User: What surface does the binder cover on this target, a DUF3575 domain-containing protein from Chitinophaga?

Target: MTKLIAVALLSTLPLTTAAQKDSLPDNGLKPLQIKGNLMLPGIGFSLERKLSHRTSLHAEMDLVGYYYYTYSDYYGGDWGYELVPVARLEERFYYNLRKRLARGKSMRNNSGNFFAISGSYFFGTVANRNMGRSQWAFSLQPLWGMQRGVGKHFSFDARFGLGPVYYSDLRRWEVQPRAQLMLGYVIK

Starting binder: DQTAARMLHRRAKEHMKDKIEKKLKDDLAEIRKKFGGKKAEKLAEKVLKAFLKAYKNIQVHVNPM

In silico complex, binder last:
């Protein structure tokens, strides 16, 4: 019940900012930001498009790697790996841009803190060594995040969230946490 | 991201259980083929005990991020 209230509150914030037009300085969100990203583990590509002075649409395509090791006193050890493509789409509301500007903090490369609602589609395993493949899954997760520009061409991104995931191979919903760290190279 | 890691952990554990079960079947068949009578029963009992202990104590490690 409390998770539903939090999601409802987060979903209303972008609507209020979209109704405003102002003449803020050009030290806000970029019209378009394109990045190549590294995560531990994985690689990805993202695009962030400005929707308003405080909101953006972020699209991301990742290839995530997993390594596992199992051991049994009777059989011995076994290992494997798994590669999973993930597509993500999220709407971000940056709530501290004005505060950062007033305090003289960097606004470079969409630096700021945000709330978001994020949808992720897990395509299922595209490569593995020793196991059957996972099926697709879909998540819809409210999250909090931060993004910081580092110099002209780099960014750091951290996102933390919690919300429902549908697992097609279990045919049920579960609530799962999300913690994601990314180091980006800003292409545009 | 816990989404995929949770499912991988479960599948990896199930995969090892399958390997343990297959090994037990093969070991019992080999014992029956190579030994007779009381000796075969004694060895089969030892193998079954080892199997049951290992089945309960499977270690699974996944490196999610």
């Amino acid at each position: 019940m409390t998770k539903l209230i939090a999601v409802a509150l987060l979903s209303t914030l972008p609507l209020t900012t979209a109704a405003q037009k102002d003449s803020l300085p050009d030290n806000g969100l970029k019209p378009l930001q394109i990045k190549g990203n590294l995560m531990l583990p994985g690689i990805g590509f993202s695009l962030e498009r400005k929707l308003s002075h405080r909101t953006s649409l972020h699209a991301e395509m990742d290839l995530v790697g997993y390594y596992y090791y199992t051991y049994s006193d009777y059989y011995g050890g076994d290992w494997g790996y798994e590669l999973v493509p993930v597509a993500r789409l999220e709407e971000r509301f940056y709530y501290n841009l004005r505060k950062r500007l007033a305090r003289g903090k960097s606004m470079r490369n969409n630096s700021g803190n945000f709330f978001a609602i994020s949808g992720s589609y897990f395509f299922g395993t595209v490569a593995n060594r020793n196991m059957g493949r996972s099926q697709w899954a879909f998540s819809l997760q409210p999250l909090w995040g931060m993004q910081r520009g580092v110099g002209k061409h780099f960014s750091f991104d951290a996102r933390f969230g919690l919300g429902p995931v549908y697992y097609s191979d279990l045919r049920r919903w579960e609530v799962q946490p999300r913690a994601q760290l990314m180091l980006g190279y800003v292409i545009k | 991201d816990q989404t995929a890691a949770r499912m991988l952990h479960r599948r990896a554990k199930e995969h090892m259980k399958d390997k343990i079960e297959k090994k037990l079947k093969d070991d019992l068949a080999e014992i029956r083929k190579k030994f007779g009578g009381k000796k075969a029963e004694k060895l089969a009992e030892k193998v079954l005990k080892a199997f049951l202990k290992a089945y309960k104590n499977i270690q699974v490690h996944v490196n999610p991020m």

Advisor: It covers a tyrosine-rich stretch of strands and neighboring loops. The minibinder lays its first helix across them and pairs its own strand with the target's Y67 to Y71. All structures and outcomes here are computed, not measured, so real binding may differ.

User: Binder D27, in the first helix, hydrogen-bonds to target Y74. Does D27N help or hurt?

Advisor: Neither, by prediction, so the parent sequence stays. Asparagine keeps the bond, suggesting the charge is dispensable.

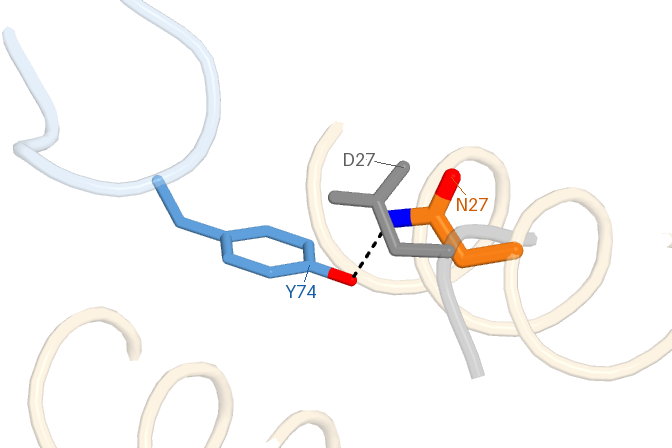
D27N beside target Y74, with the old side chain gray, the new one orange and target residues blue. Here and below, any dashes link polar atoms that lie close in one sampled model; only those that persist from model to model count as bonds in the text.

User: Binder D1 forms a salt bridge with target R88 and touches F122, while V62 grazes target Y67 and Y68. Does the D1I, V62W mutant hold on as well?

Advisor: No, it is predicted to hold far less well and is dropped. No reliable placement emerges. The lost charge or the bulky tryptophan could be responsible.

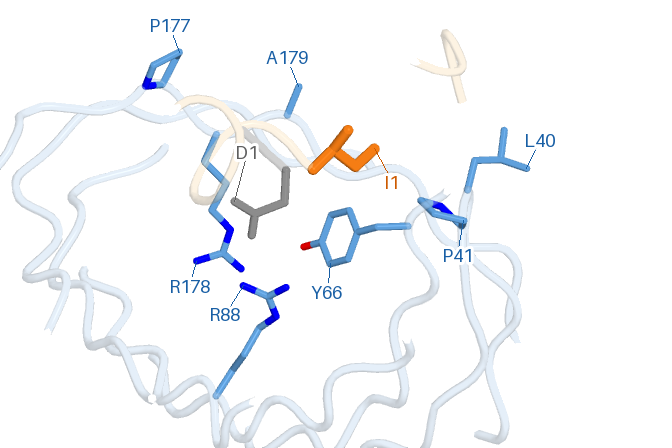
D1I with target residues including Y66, R88 and R178.

User: Binder L24 only brushes target Y74. Does L24V tighten or loosen the modelled complex?

Advisor: Neither, and leucine stays. Valine rests against Y74 while binder I20 loses that contact, perhaps an even trade.

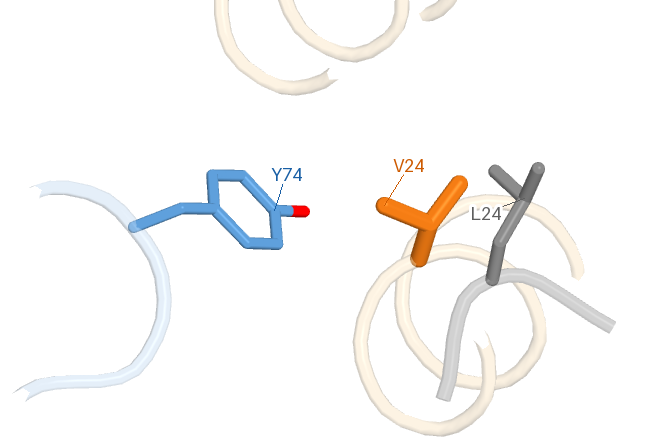
L24V beside target Y74.

User: V60, in the binder's strand, lies against target T70. Does V60D make a weaker binder?

Advisor: Yes, far weaker in the prediction, so valine stays. The binder has no dependable position. Aspartate favors strands poorly, and burying its charge is probably costly.

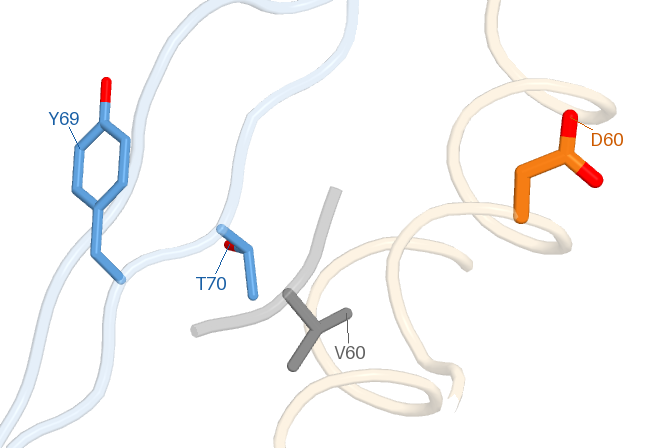
V60D laid onto the parent's pose, with target Y69 and T70.

User: Binder K19 touches target Y75 and forms a salt bridge with D78. Is K19P a help or a hindrance?

Advisor: A predicted hindrance, so it is dropped. Proline touches Y75 but loses D78. It may also distort the helix, as binder M16 loses target Y71 and S72.

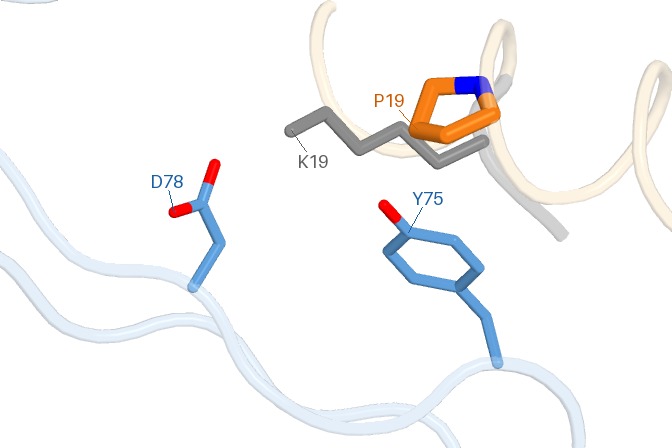
K19P with target Y75 and D78.

User: Binder H61 pairs its backbone with target Y69. Does H61F hold on as well?

Advisor: Yes, even better by prediction, and it joins the parent sequence. Phenylalanine keeps the pairing and adds contact with target Y67. A nonpolar ring plausibly suits this aromatic surface.

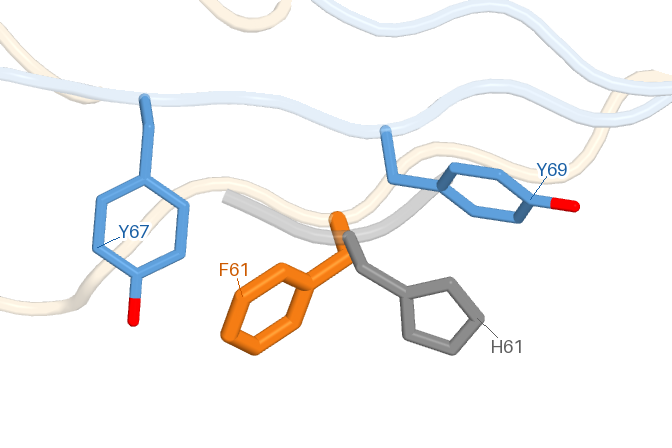
H61F with target Y67 and Y69.

User: Binder R11 forms a salt bridge with target E82, touches M131 and S134, and hydrogen-bonds to G132's backbone. Does R11Y tighten or loosen things?

Advisor: It loosens the modelled complex, so arginine stays. Tyrosine touches target R133 and S134 and hydrogen-bonds to D169, which apparently cannot replace the charge pair and arginine's other contacts.

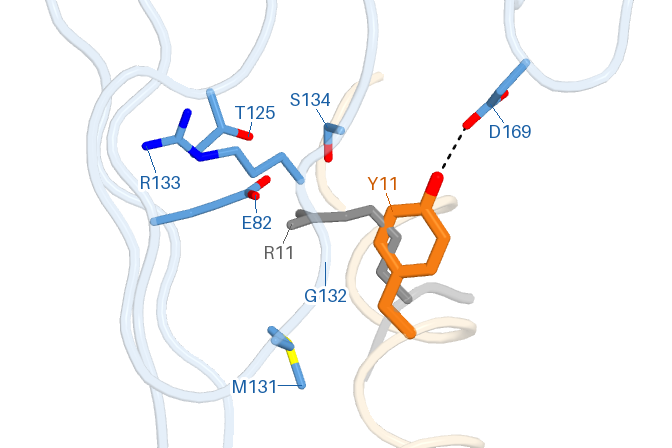
R11Y with target residues including E82, R133, S134 and D169.

User: Binder I20 touches target S72 and Y74. Binder N63 touches target Y66 and Y67, hydrogen-bonding to the latter's backbone. Do I20M and N63H together weaken binding?

Advisor: No, predicted binding is stronger, and both are carried forward. Methionine retains only S72, while histidine retains backbone pairing and contact with Y67. These reduced contacts don't explain the gain, and neither mutation can take sole credit.

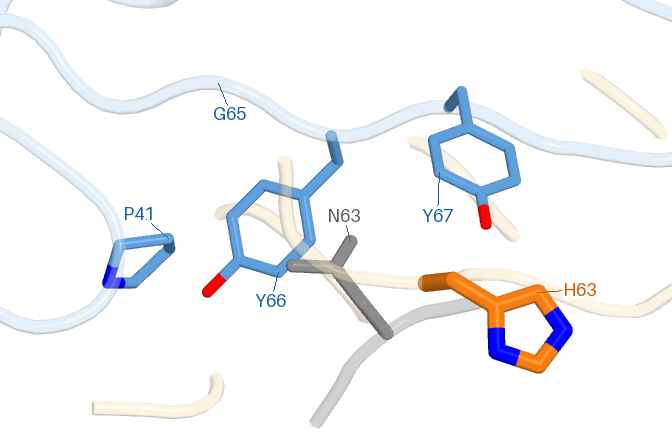
N63H with target P41, G65, Y66 and Y67.

User: Besides R88 and F122, binder D1 now touches target R178 and hydrogen-bonds through its backbone to Y66 and A179. Binder K23 lies against target Y74 and Y75. Does D1N with K23R help or hurt?

Advisor: The pair hurts in the model and is dropped. Arginine keeps both tyrosines, but asparagine retains only the Y66 bond. The lost salt bridge is a likely cause, though D1N is not isolated.

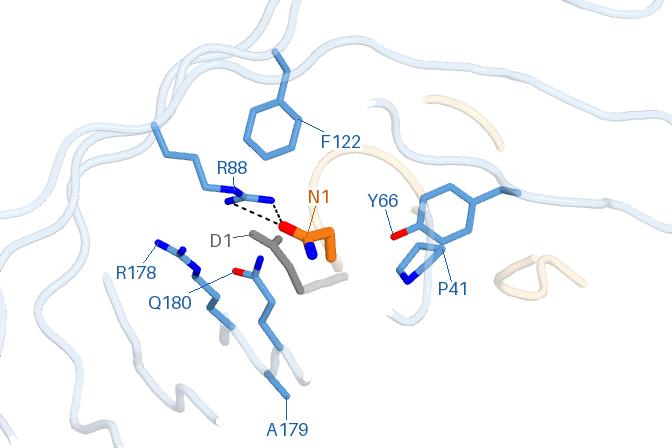
D1N with target residues including Y66, R88, F122 and R178.

User: V47, in the binder's second helix, touches target Y74. Does V47T hold on as well?

Advisor: Yes, the predicted hold improves, and V47T enters the parent sequence. The similarly shaped threonine still touches Y74, so the local contacts offer no explanation. Elsewhere, binder R11 regains target G132 and S134.

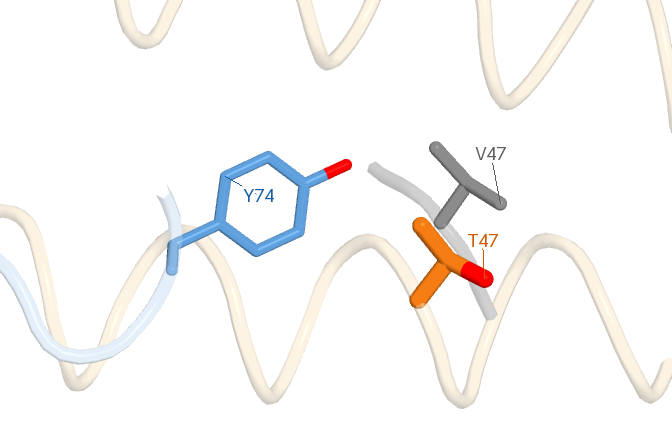
V47T beside target Y74.

User: Binder L8 sits against target Y66, Y68 and E82. Is the modelled complex tighter or looser with L8V?

Advisor: About the same, so leucine stays. The shorter valine loses Y68, and binder R11 loses its salt bridge to target E82. Binder M7 gains target F122 and W136, which may compensate.

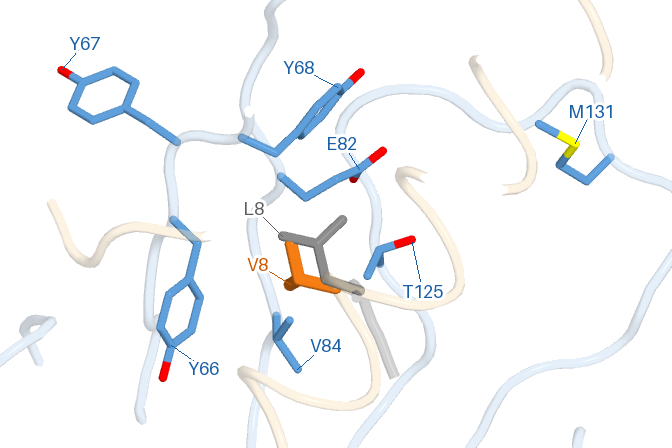
L8V with target residues including Y66, Y68 and E82.

User: Binder K19 still meets target Y75 and D78. Does K19E make a weaker binder?

Advisor: Yes, weaker by prediction, so lysine stays. Glutamate touches and hydrogen-bonds to Y75, but D78 probably repels it. Like proline, it forfeits the salt bridge.

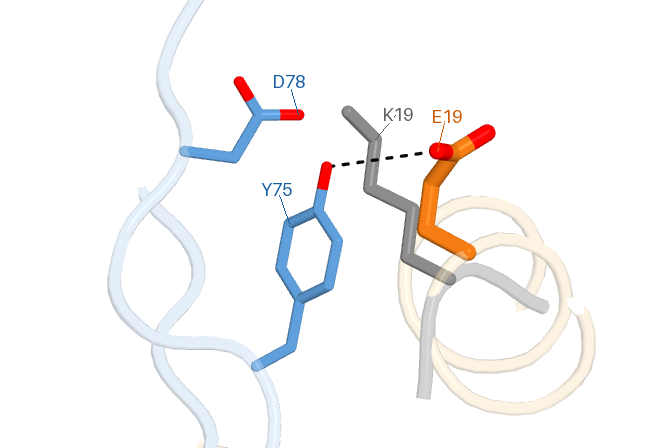
K19E with target Y75 and D78.

User: Binder F61 now lies against target Y69, still paired with its backbone. Does F61Y help or hurt?

Advisor: It is predicted to hurt and is dropped. Tyrosine makes the same contacts, leaving the loss unexplained locally. Since histidine also trails phenylalanine, this spot may prefer a ring without polar groups.

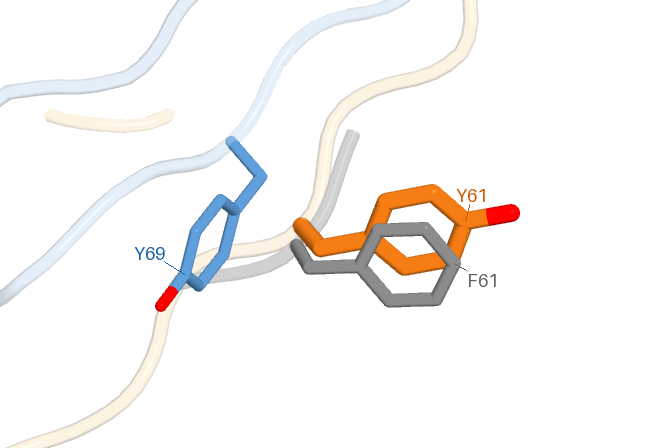
F61Y beside target Y69.

User: Binder R11 meets target E82, M131, G132 and S134, and binder A12 touches target Y68. Does the R11Y, A12E mutant hold on as well?

Advisor: No, its predicted hold is far poorer, and it is dropped. The model cannot place it with confidence. R11Y alone costs less in an earlier parent, so glutamate probably adds harm by forcing bulk and charge against Y68.

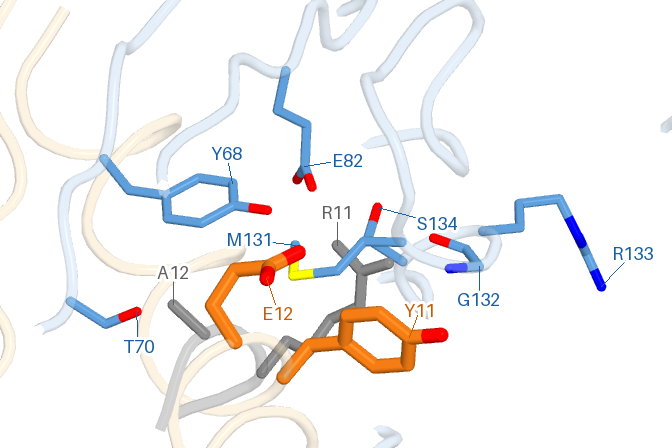
R11Y and A12E laid onto the parent's pose, with target residues including Y68, E82 and M131.

User: The binder's terminal M65 pairs its backbone with target G65 and nestles against Y66, Y67, Y81 and L83. Does M65Q tighten or loosen the complex?

Advisor: It loosens the computed complex, so methionine stays. Glutamine makes no lasting contact with the target, probably because its polar amide suits this hydrophobic patch poorly.

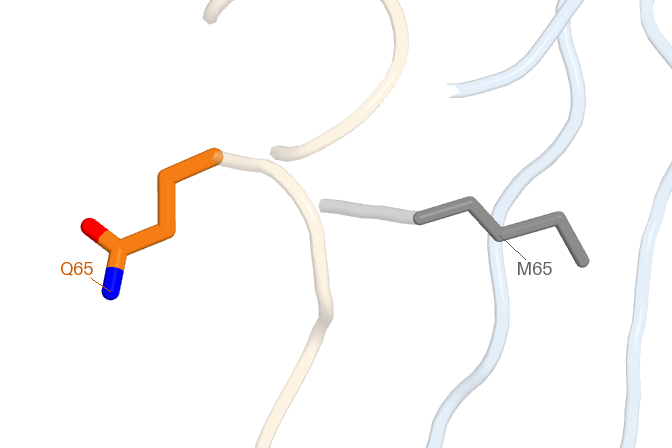
M65Q with the old binder laid onto the new pose, and no target residue near enough to draw.

User: Which design comes out best?

Advisor: The one carrying I20M, V47T, H61F and N63H. It is predicted to bind far better than the start, with a confidently modelled interface.

Final binder: DQTAARMLHRRAKEHMKDKMEKKLKDDLAEIRKKFGGKKAEKLAEKTLKAFLKAYKNIQVFVHPM

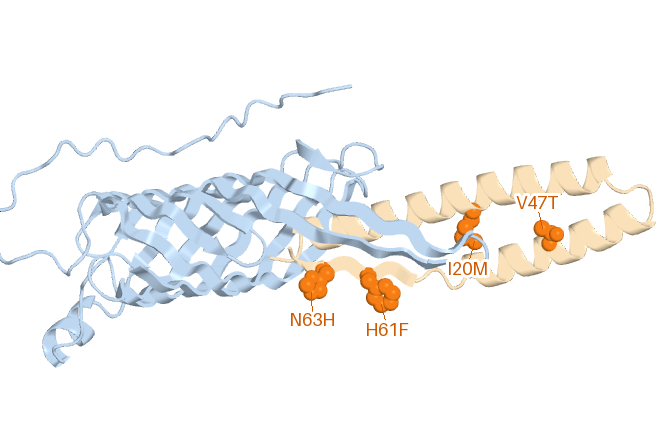
The final complex, with the target pale blue, the binder pale orange and side chains changed from the start as orange spheres.

User: What does this target want from a binder?

Advisor: The predictions favor a strand paired along target G65 to Y71, with valine at binder position 60, phenylalanine at 61 and methionine just beyond at 65. They favor positive side chains at binder 11 and 19, facing target E82 and D78. Aspartate at binder 1, facing target R88, and a small residue at 12 also seem preferred, though that evidence comes from double mutants.

Around target Y74, threonine is favored over valine at binder 47, while 24 and 27 tolerate conservative changes, as does 8 near target Y66. Methionine at binder 20 and histidine at 63 are supported only as a pair.

The predictions argue against aspartate at binder 60, proline or glutamate at 19, tyrosine at 11 or 61, glutamine at 65 and, less certainly, glutamate at 12 or tryptophan at 62.